Interviewer: What surface of the target does this binder cover?

Designer: A mostly helical patch on a HEPN domain-containing protein from Bacillota, where isoleucines, leucines and tyrosines lie among polar and charged side chains. All the structures and outcomes we discuss are computational predictions, untested by experiment.

Interviewer: The target sequence is: MFIGKVRHNINVSNEYEILATKDEEVALCLKKIKEYRHSIYFFVQAMEKYIRSKIFTLVNPNLDYFRKKNHNHSIDNAIEFLVEIISPDKNIQQQIKSQLDKYVLQDINFQKLHNNLRYPFYNLKNNSYSCIDFNKRDCEVIEKKLTDLKIYLNQLQRL

The starting design, a 73-residue minibinder, is: NEELRRKIRMLEKKVRKLKKKIREQEEIIDELEGGGDGEERKELRRLKKENKEAQVNLFEVRFMLKRAERDAQ

Co-folded model of the target and the binder:
Amino acid sequence: MFIGKVRHNINVSNEYEILATKDEEVALCLKKIKEYRHSIYFFVQAMEKYIRSKIFTLVNPNLDYFRKKNHNHSIDNAIEFLVEIISPDKNIQQQIKSQLDKYVLQDINFQKLHNNLRYPFYNLKNNSYSCIDFNKRDCEVIEKKLTDLKIYLNQLQRL
Amino acid sequence: NEELRRKIRMLEKKVRKLKKKIREQEEIIDELEGGGDGEERKELRRLKKENKEAQVNLFEVRFMLKRAERDAQ
């Protein structure tokens, strides 16, 4: 049994942008009803998809190298992919990575955040499970990061 | 909010300065591409690298300007 219908020969960049926009809309609705954990989850999903949308405005997704680079679905891998394609110059790559770290990602561990949004974790210091609670301010921080990322991506071009 | 408007004016000034620097570098680059010995080709490579770095700096300042304008809304 297959759920859905396959659509062929899509514009990959455009589809990522559509999906990112829908994730963002859902996140805003969830924030409005004070479901902050789920809102943050969808804001983070939107961030990754906006990055992949930008990547595929710059390179052909059907080339084997780029298709394979796109298999890992984490924000960290999406940013590594983006930085690689912006310039072959390692100094430029480092400058762009530094800017993304400074203005958008900062000290947020998105892999840990992704896990903490979905699951409790075992706390070795307490020998028991712990859970992260998320509030409105946490949601607003992530929403601001998404907004800043969109501004950054919209102006970014190959160097 | 006066502080944010001052930041926007400062960033706009930086954009103008960087644009001028980039244009001046591109004029020198165009002159050097018309010919050259090994010394001039070495200088051309150096200037092209500096020009690319200046373009990255301009991009960063434009991002900061757009963000500041959004924050001032």

How do they meet?

Designer: Through the binder's second helix, where all the mutations fall. Its V56 rests against the target's I92 and Q95, F59 against I96, Y152, Q155 and L156, and F63 against Y103, I151 and Y152. The binder's E60 and M64 also meet Y103, and D71 forms a salt bridge with the target's K144. Each candidate is compared with the parent, meaning the best design so far.

Interviewer: Is E53→K/F63→Y predicted to bind better than the parent, worse, or the same?

Designer: Worse. Y63 keeps the phenylalanine's neighbours and adds the target's D148. K53 grazes I92 as well as Q95, and the binder's N57 gains a hydrogen bond to Q95. Burying the tyrosine's hydroxyl may be costly, but the contacts show no obvious fault, and neither mutation is isolated.

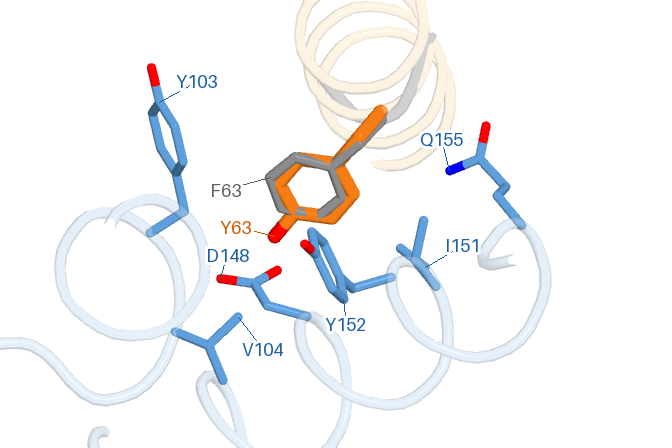
F63→Y beside the target's Y103, D148, I151 and Y152, with the old side chain gray, the new one orange and target residues blue. Throughout, dashed lines are the polar contacts of just the one model drawn; the text counts only contacts that most of the models share.

Interviewer: Would you label V56→N/F63→S a predicted gain, loss or neutral change?

Designer: A large loss, with no reliable placement of the binder. Two hydrophobic side chains turn polar, and serine is far too small to replace a ring spanning the target's Y103, I151 and Y152. Either mutation could contribute.

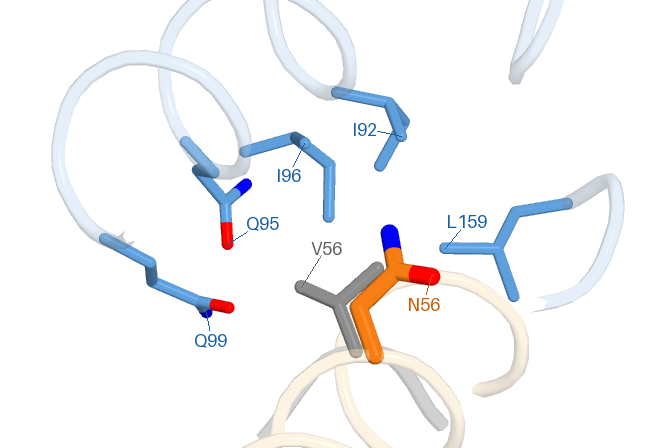
V56→N, laid onto the parent's pose, near the target's I92, Q95, I96 and Q99.

Interviewer: Is predicted binding preserved with E60→S/K66→D?

Designer: No, it's greatly reduced, and the binder's position becomes uncertain. In the parent, E60 lies against the target's Q99 and hydrogen-bonds to Y103, while K66 leans on Q155. Both replacements are shorter and one reverses a charge, so they may fail to reach those partners. I can't divide the blame.

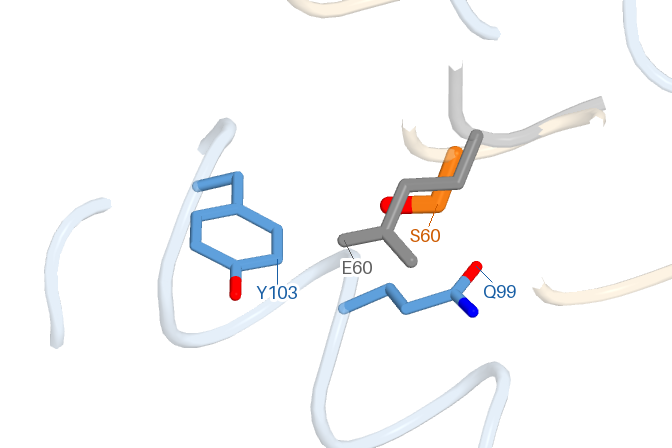
E60→S with the target's Q99 and Y103.

Interviewer: If V56→D/F63→R were the only difference from the parent, would predicted binding stay the same?

Designer: No, it would fall sharply, leaving no dependable pose. Both mutations put a charge where a nonpolar side chain meets the target, near I92 and I151 respectively. Stripping water from charged groups is expensive, which plausibly explains the result.

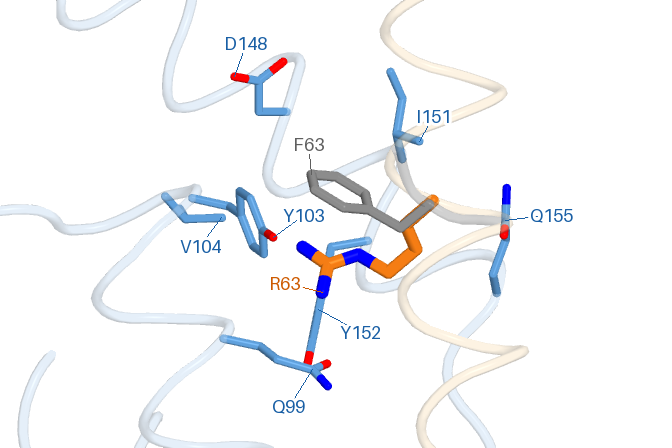
F63→R, laid onto the parent's pose, among the target's Y103, D148, I151 and Y152.

Interviewer: Does V56→T leave binding intact in the model?

Designer: No, it impairs it. T56 trades the target's I92 and Q95 for L159 and a backbone hydrogen bond to Q99. Along the helix, F63 gains D148, but F59 loses I96, K66 loses Q155 and R67 loses D148. Threonine keeps valine's branched shape while adding a hydroxyl, and that combination seems to seat the helix less well.

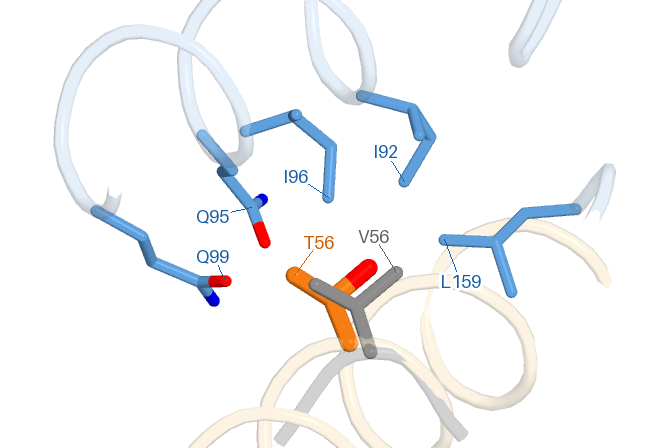
V56→T with the target's I92, Q95, Q99 and L159.

Interviewer: How does N57→S compare in predicted binding: better, worse or the same?

Designer: About the same. N57 only brushes the target's Q95 in this parent, and serine makes no consistent contact, so there seems little to lose. The parent keeps its asparagine.

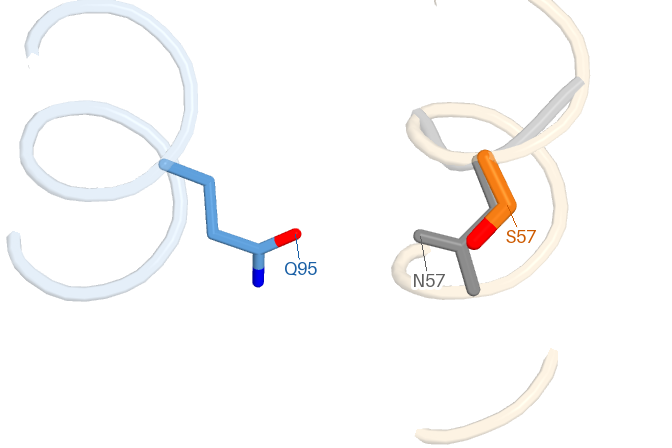
N57→S beside the target's Q95.

Interviewer: Is R67→L a gain, a loss or neutral for modelled binding?

Designer: A loss. Leucine still touches the target's D148, as arginine does, but the binder's F59 loses I96. A positive side chain probably suits that acidic neighbour better, although the parent shows no salt bridge there.

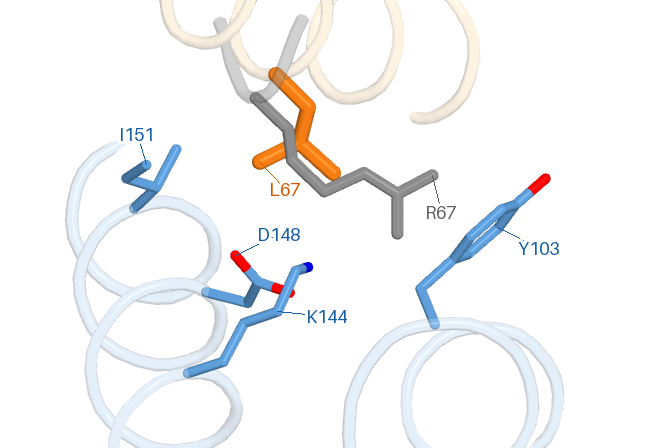
R67→L near the target's Y103, K144, D148 and I151.

Interviewer: Is binding expected to survive F63→W/M64→A?

Designer: No, it drops steeply, and no convincing pose emerges. Tryptophan may be too bulky for the space between the target's Y103, I151 and Y152, while alanine removes the methionine's reach toward Y103. Either could be responsible.

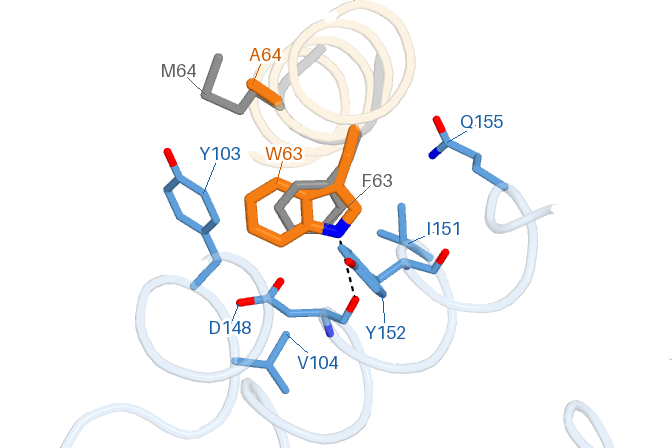
F63→W/M64→A with the target's Y103, I151 and Y152.

Interviewer: With F63→E as the only difference, would predicted binding hold steady?

Designer: No, it would decrease greatly, and the binder can't be placed reliably. Here position 63 changes alone. A carboxylate replaces the ring on a largely hydrophobic patch, close to the target's acidic D148. I infer that this site needs a nonpolar side chain, which fits the other candidates altered here.

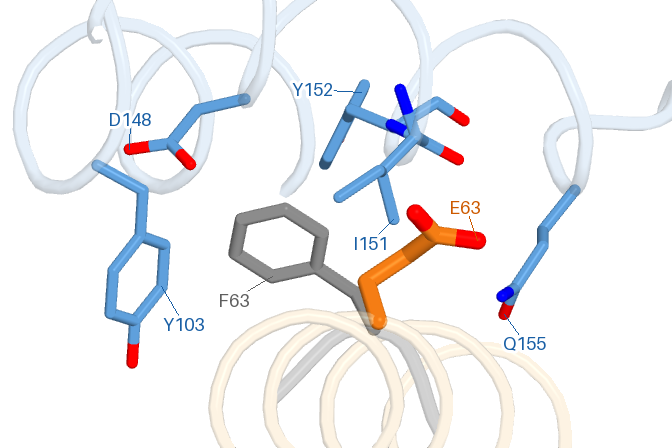
F63→E, laid onto the parent's pose, with the target's Y103, D148, I151 and Y152.

Interviewer: Does F59→R leave predicted binding intact?

Designer: No, it impairs it severely, with no trustworthy pose. F59 nestles among the target's I96, Y152, Q155 and L156. Arginine is long enough, but its charged tip probably suits those mostly nonpolar surroundings poorly.

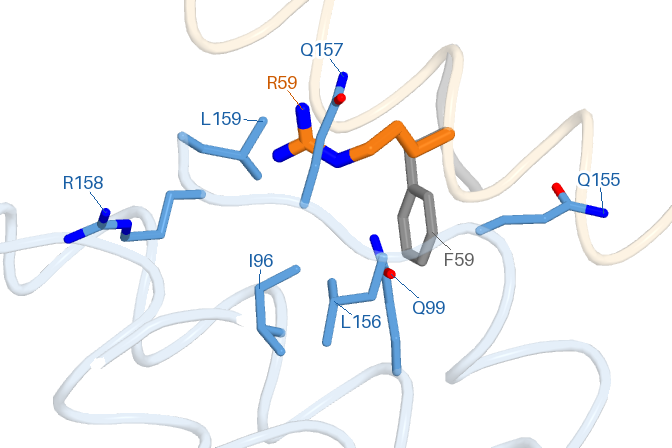
F59→R, laid onto the parent's pose, with the target's I96, Q155, L156 and L159.

Interviewer: Is R70→H better, worse or the same for predicted binding?

Designer: Better, so it becomes the parent. Arginine touches only the target's I151, whereas histidine lies against both I151 and T147. The binder's R67 also picks up Y103. A compact ring may cover this end of the site more snugly than a long, flexible chain.

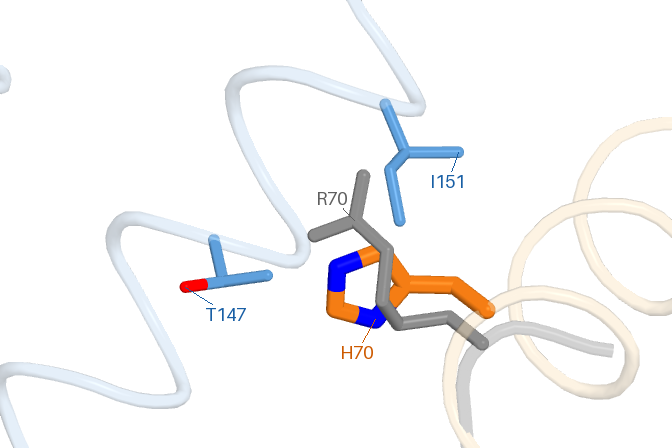
R70→H with the target's T147 and I151.

Interviewer: How would you label V56→A: predicted gain, loss or neutral?

Designer: A gain, and it joins H70 in the parent. A56 gives up the target's I92, keeps Q95 and adds a backbone hydrogen bond to Q99. Nearby, the binder's K52 and Q55 reach L159, and E53 makes a backbone hydrogen bond to Q95, although F59 loses Y152 and R67 loses Y103.

Threonine also makes the Q99 bond, so that alone can't explain the gain. More likely, a small, helix-friendly side chain lets this stretch settle closer to the target.

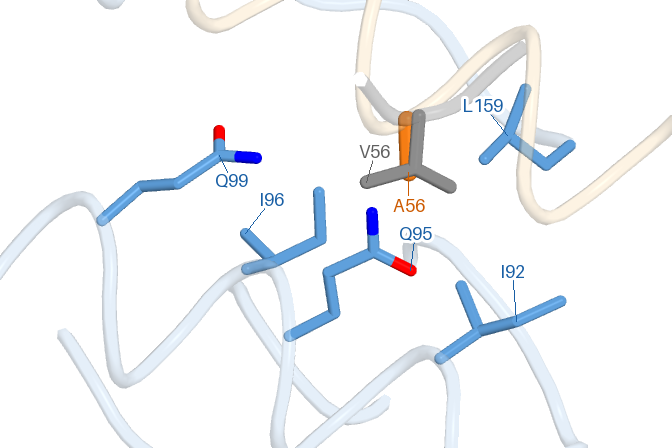
V56→A with the target's I92, Q95, Q99 and L159.

Interviewer: Does N57→P preserve binding in the prediction?

Designer: No, it's much reduced. In the current parent, N57 hydrogen-bonds to the target's Q95, which proline only skims. K52 and Q55 lose L159, and E53 loses its bond to Q95 and sits near the target's like-charged D89. F59 regains Y152 and K66 meets Q155, evidently without compensating. Proline also lacks the backbone hydrogen a helix relies on, so it may distort this stretch.

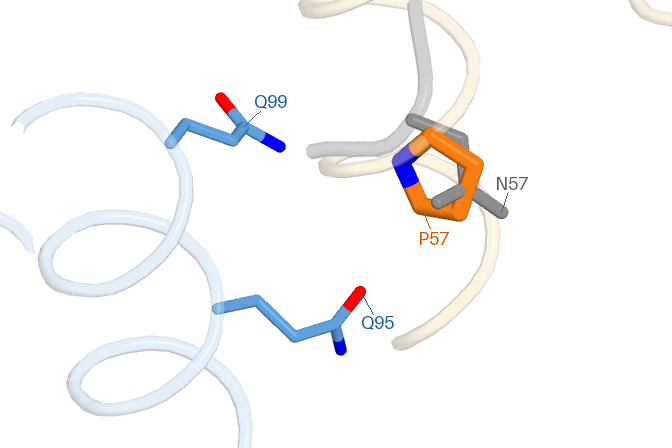
N57→P with the target's Q95 and Q99.

Interviewer: If only N57→E differed from the parent, would computed binding remain the same?

Designer: No, it would fall a long way. E57 finds no lasting partner, and the same contacts from K52, E53 and Q55 disappear. Farther along, F59 gains the target's Y152, F63 a backbone hydrogen bond to Q155, and R67 a contact with Y103.

Glutamate is comfortable in helices, so helix breaking can't explain both candidates. N57's bond to Q95 seems to help hold this end down. The harmless serine swap belongs to a parent without that bond.

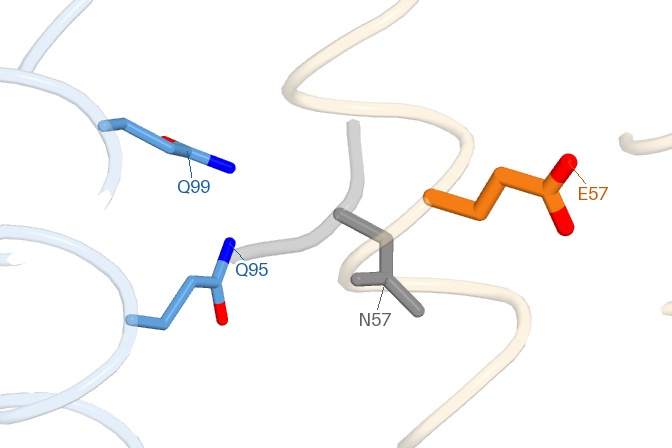
N57→E with the target's Q95 and Q99.

Interviewer: Does N57→Y/R62→A leave modelled binding intact?

Designer: No, it impairs it. Tyrosine replaces the hydrogen bond with glancing contacts to the target's Q95 and Q99, while position 62 just brushes Q155 either way. The binder's E60 also loses a salt bridge to the target's K102 that this parent has. The result fits a role for N57, though the mutations can't be separated.

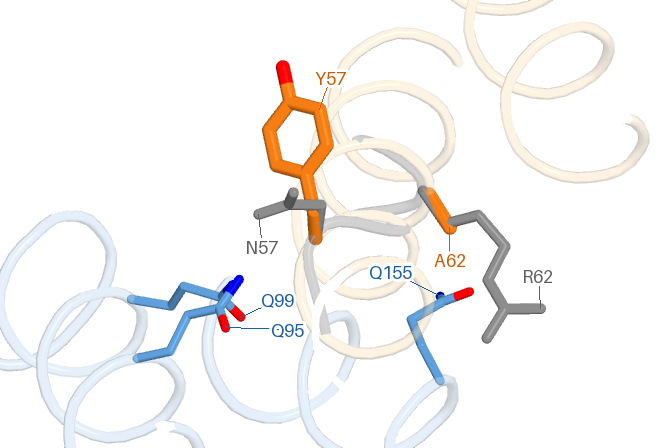
N57→Y/R62→A with the target's Q95, Q99 and Q155.

Interviewer: Is K66→Y predicted to be better, worse or the same?

Designer: Far worse, with no well-defined pose. In this parent, K66 rests on the target's I151. A stiff ring may crowd a spot where lysine can bend away, or the positive charge may matter, since the candidate with aspartate here also fares badly. That one contact doesn't explain so large a drop.

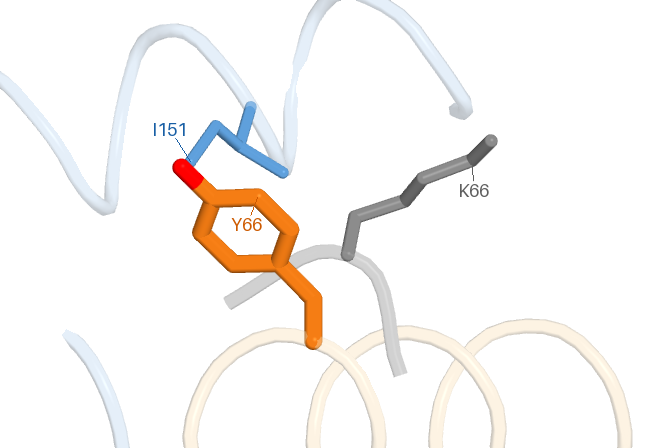
K66→Y beside the target's I151.

Interviewer: Gain, loss or neutral: what is the prediction for E53→K/F59→I?

Designer: A gain, and both mutations carry forward. I59 keeps the target's Q155, L156 and L159 and recovers Y152, giving up I96, Q157 and a backbone hydrogen bond to Q155. K53 keeps the backbone bond to Q95 but leaves I92. The binder's R62 settles against Q155, and E60 loses its salt bridge to K102.

Isoleucine stays hydrophobic, unlike arginine, and lysine may suit the vicinity of the target's acidic D89. Neither can take the credit alone, and E53→K also appears in a losing candidate.

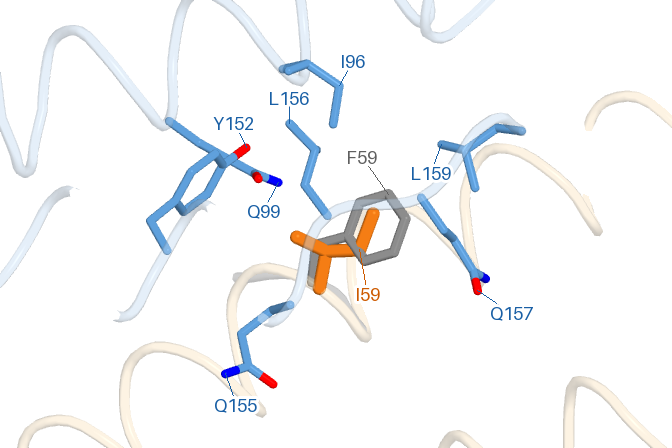
F59→I with the target's I96, Y152, Q155, L156 and L159.

Interviewer: Which design is best overall?

Designer: The one carrying E53→K/V56→A/F59→I/R70→H. It is predicted to bind far better than the start, with a confidently modelled interface.

Its sequence is: NEELRRKIRMLEKKVRKLKKKIREQEEIIDELEGGGDGEERKELRRLKKENKKAQANLIEVRFMLKRAEHDAQ

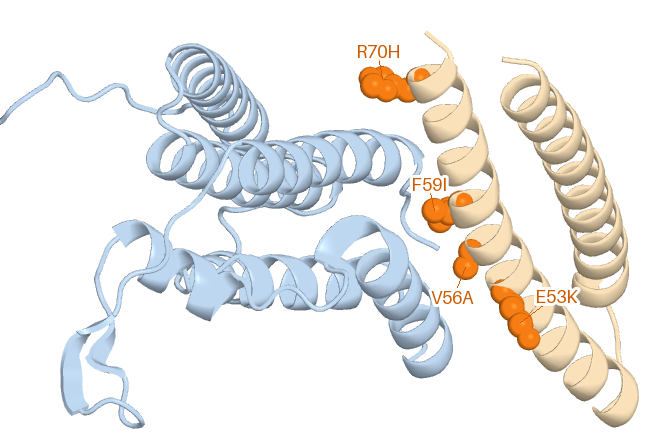
The whole final complex, with the target pale blue, the binder pale orange and the side chains that differ from the start as orange spheres.

Interviewer: So what does this target want from a binder?

Designer: The predictions favor a helix with a hydrophobic centre: phenylalanine at 63 against the target's Y103, I151 and Y152, and a nonpolar side chain such as isoleucine at 59 against Y152, L156 and L159. At one end they favor a small alanine at 56 and an asparagine at 57 bonded to Q95, with the binder's K52 and Q55 reaching L159. At the other they favor histidine at 70 over T147 and I151. The binder's E60 and M64 against Y103, and D71 paired with K144, persist in the best design, though none is changed on its own.

They disfavor glutamate at 63 and arginine at 59, threonine at 56, proline or glutamate at 57, tyrosine at 66 and leucine at 67. Extra bulk or hydrophobicity is no safe bet here, and a position that tolerates change in one parent may matter in the next.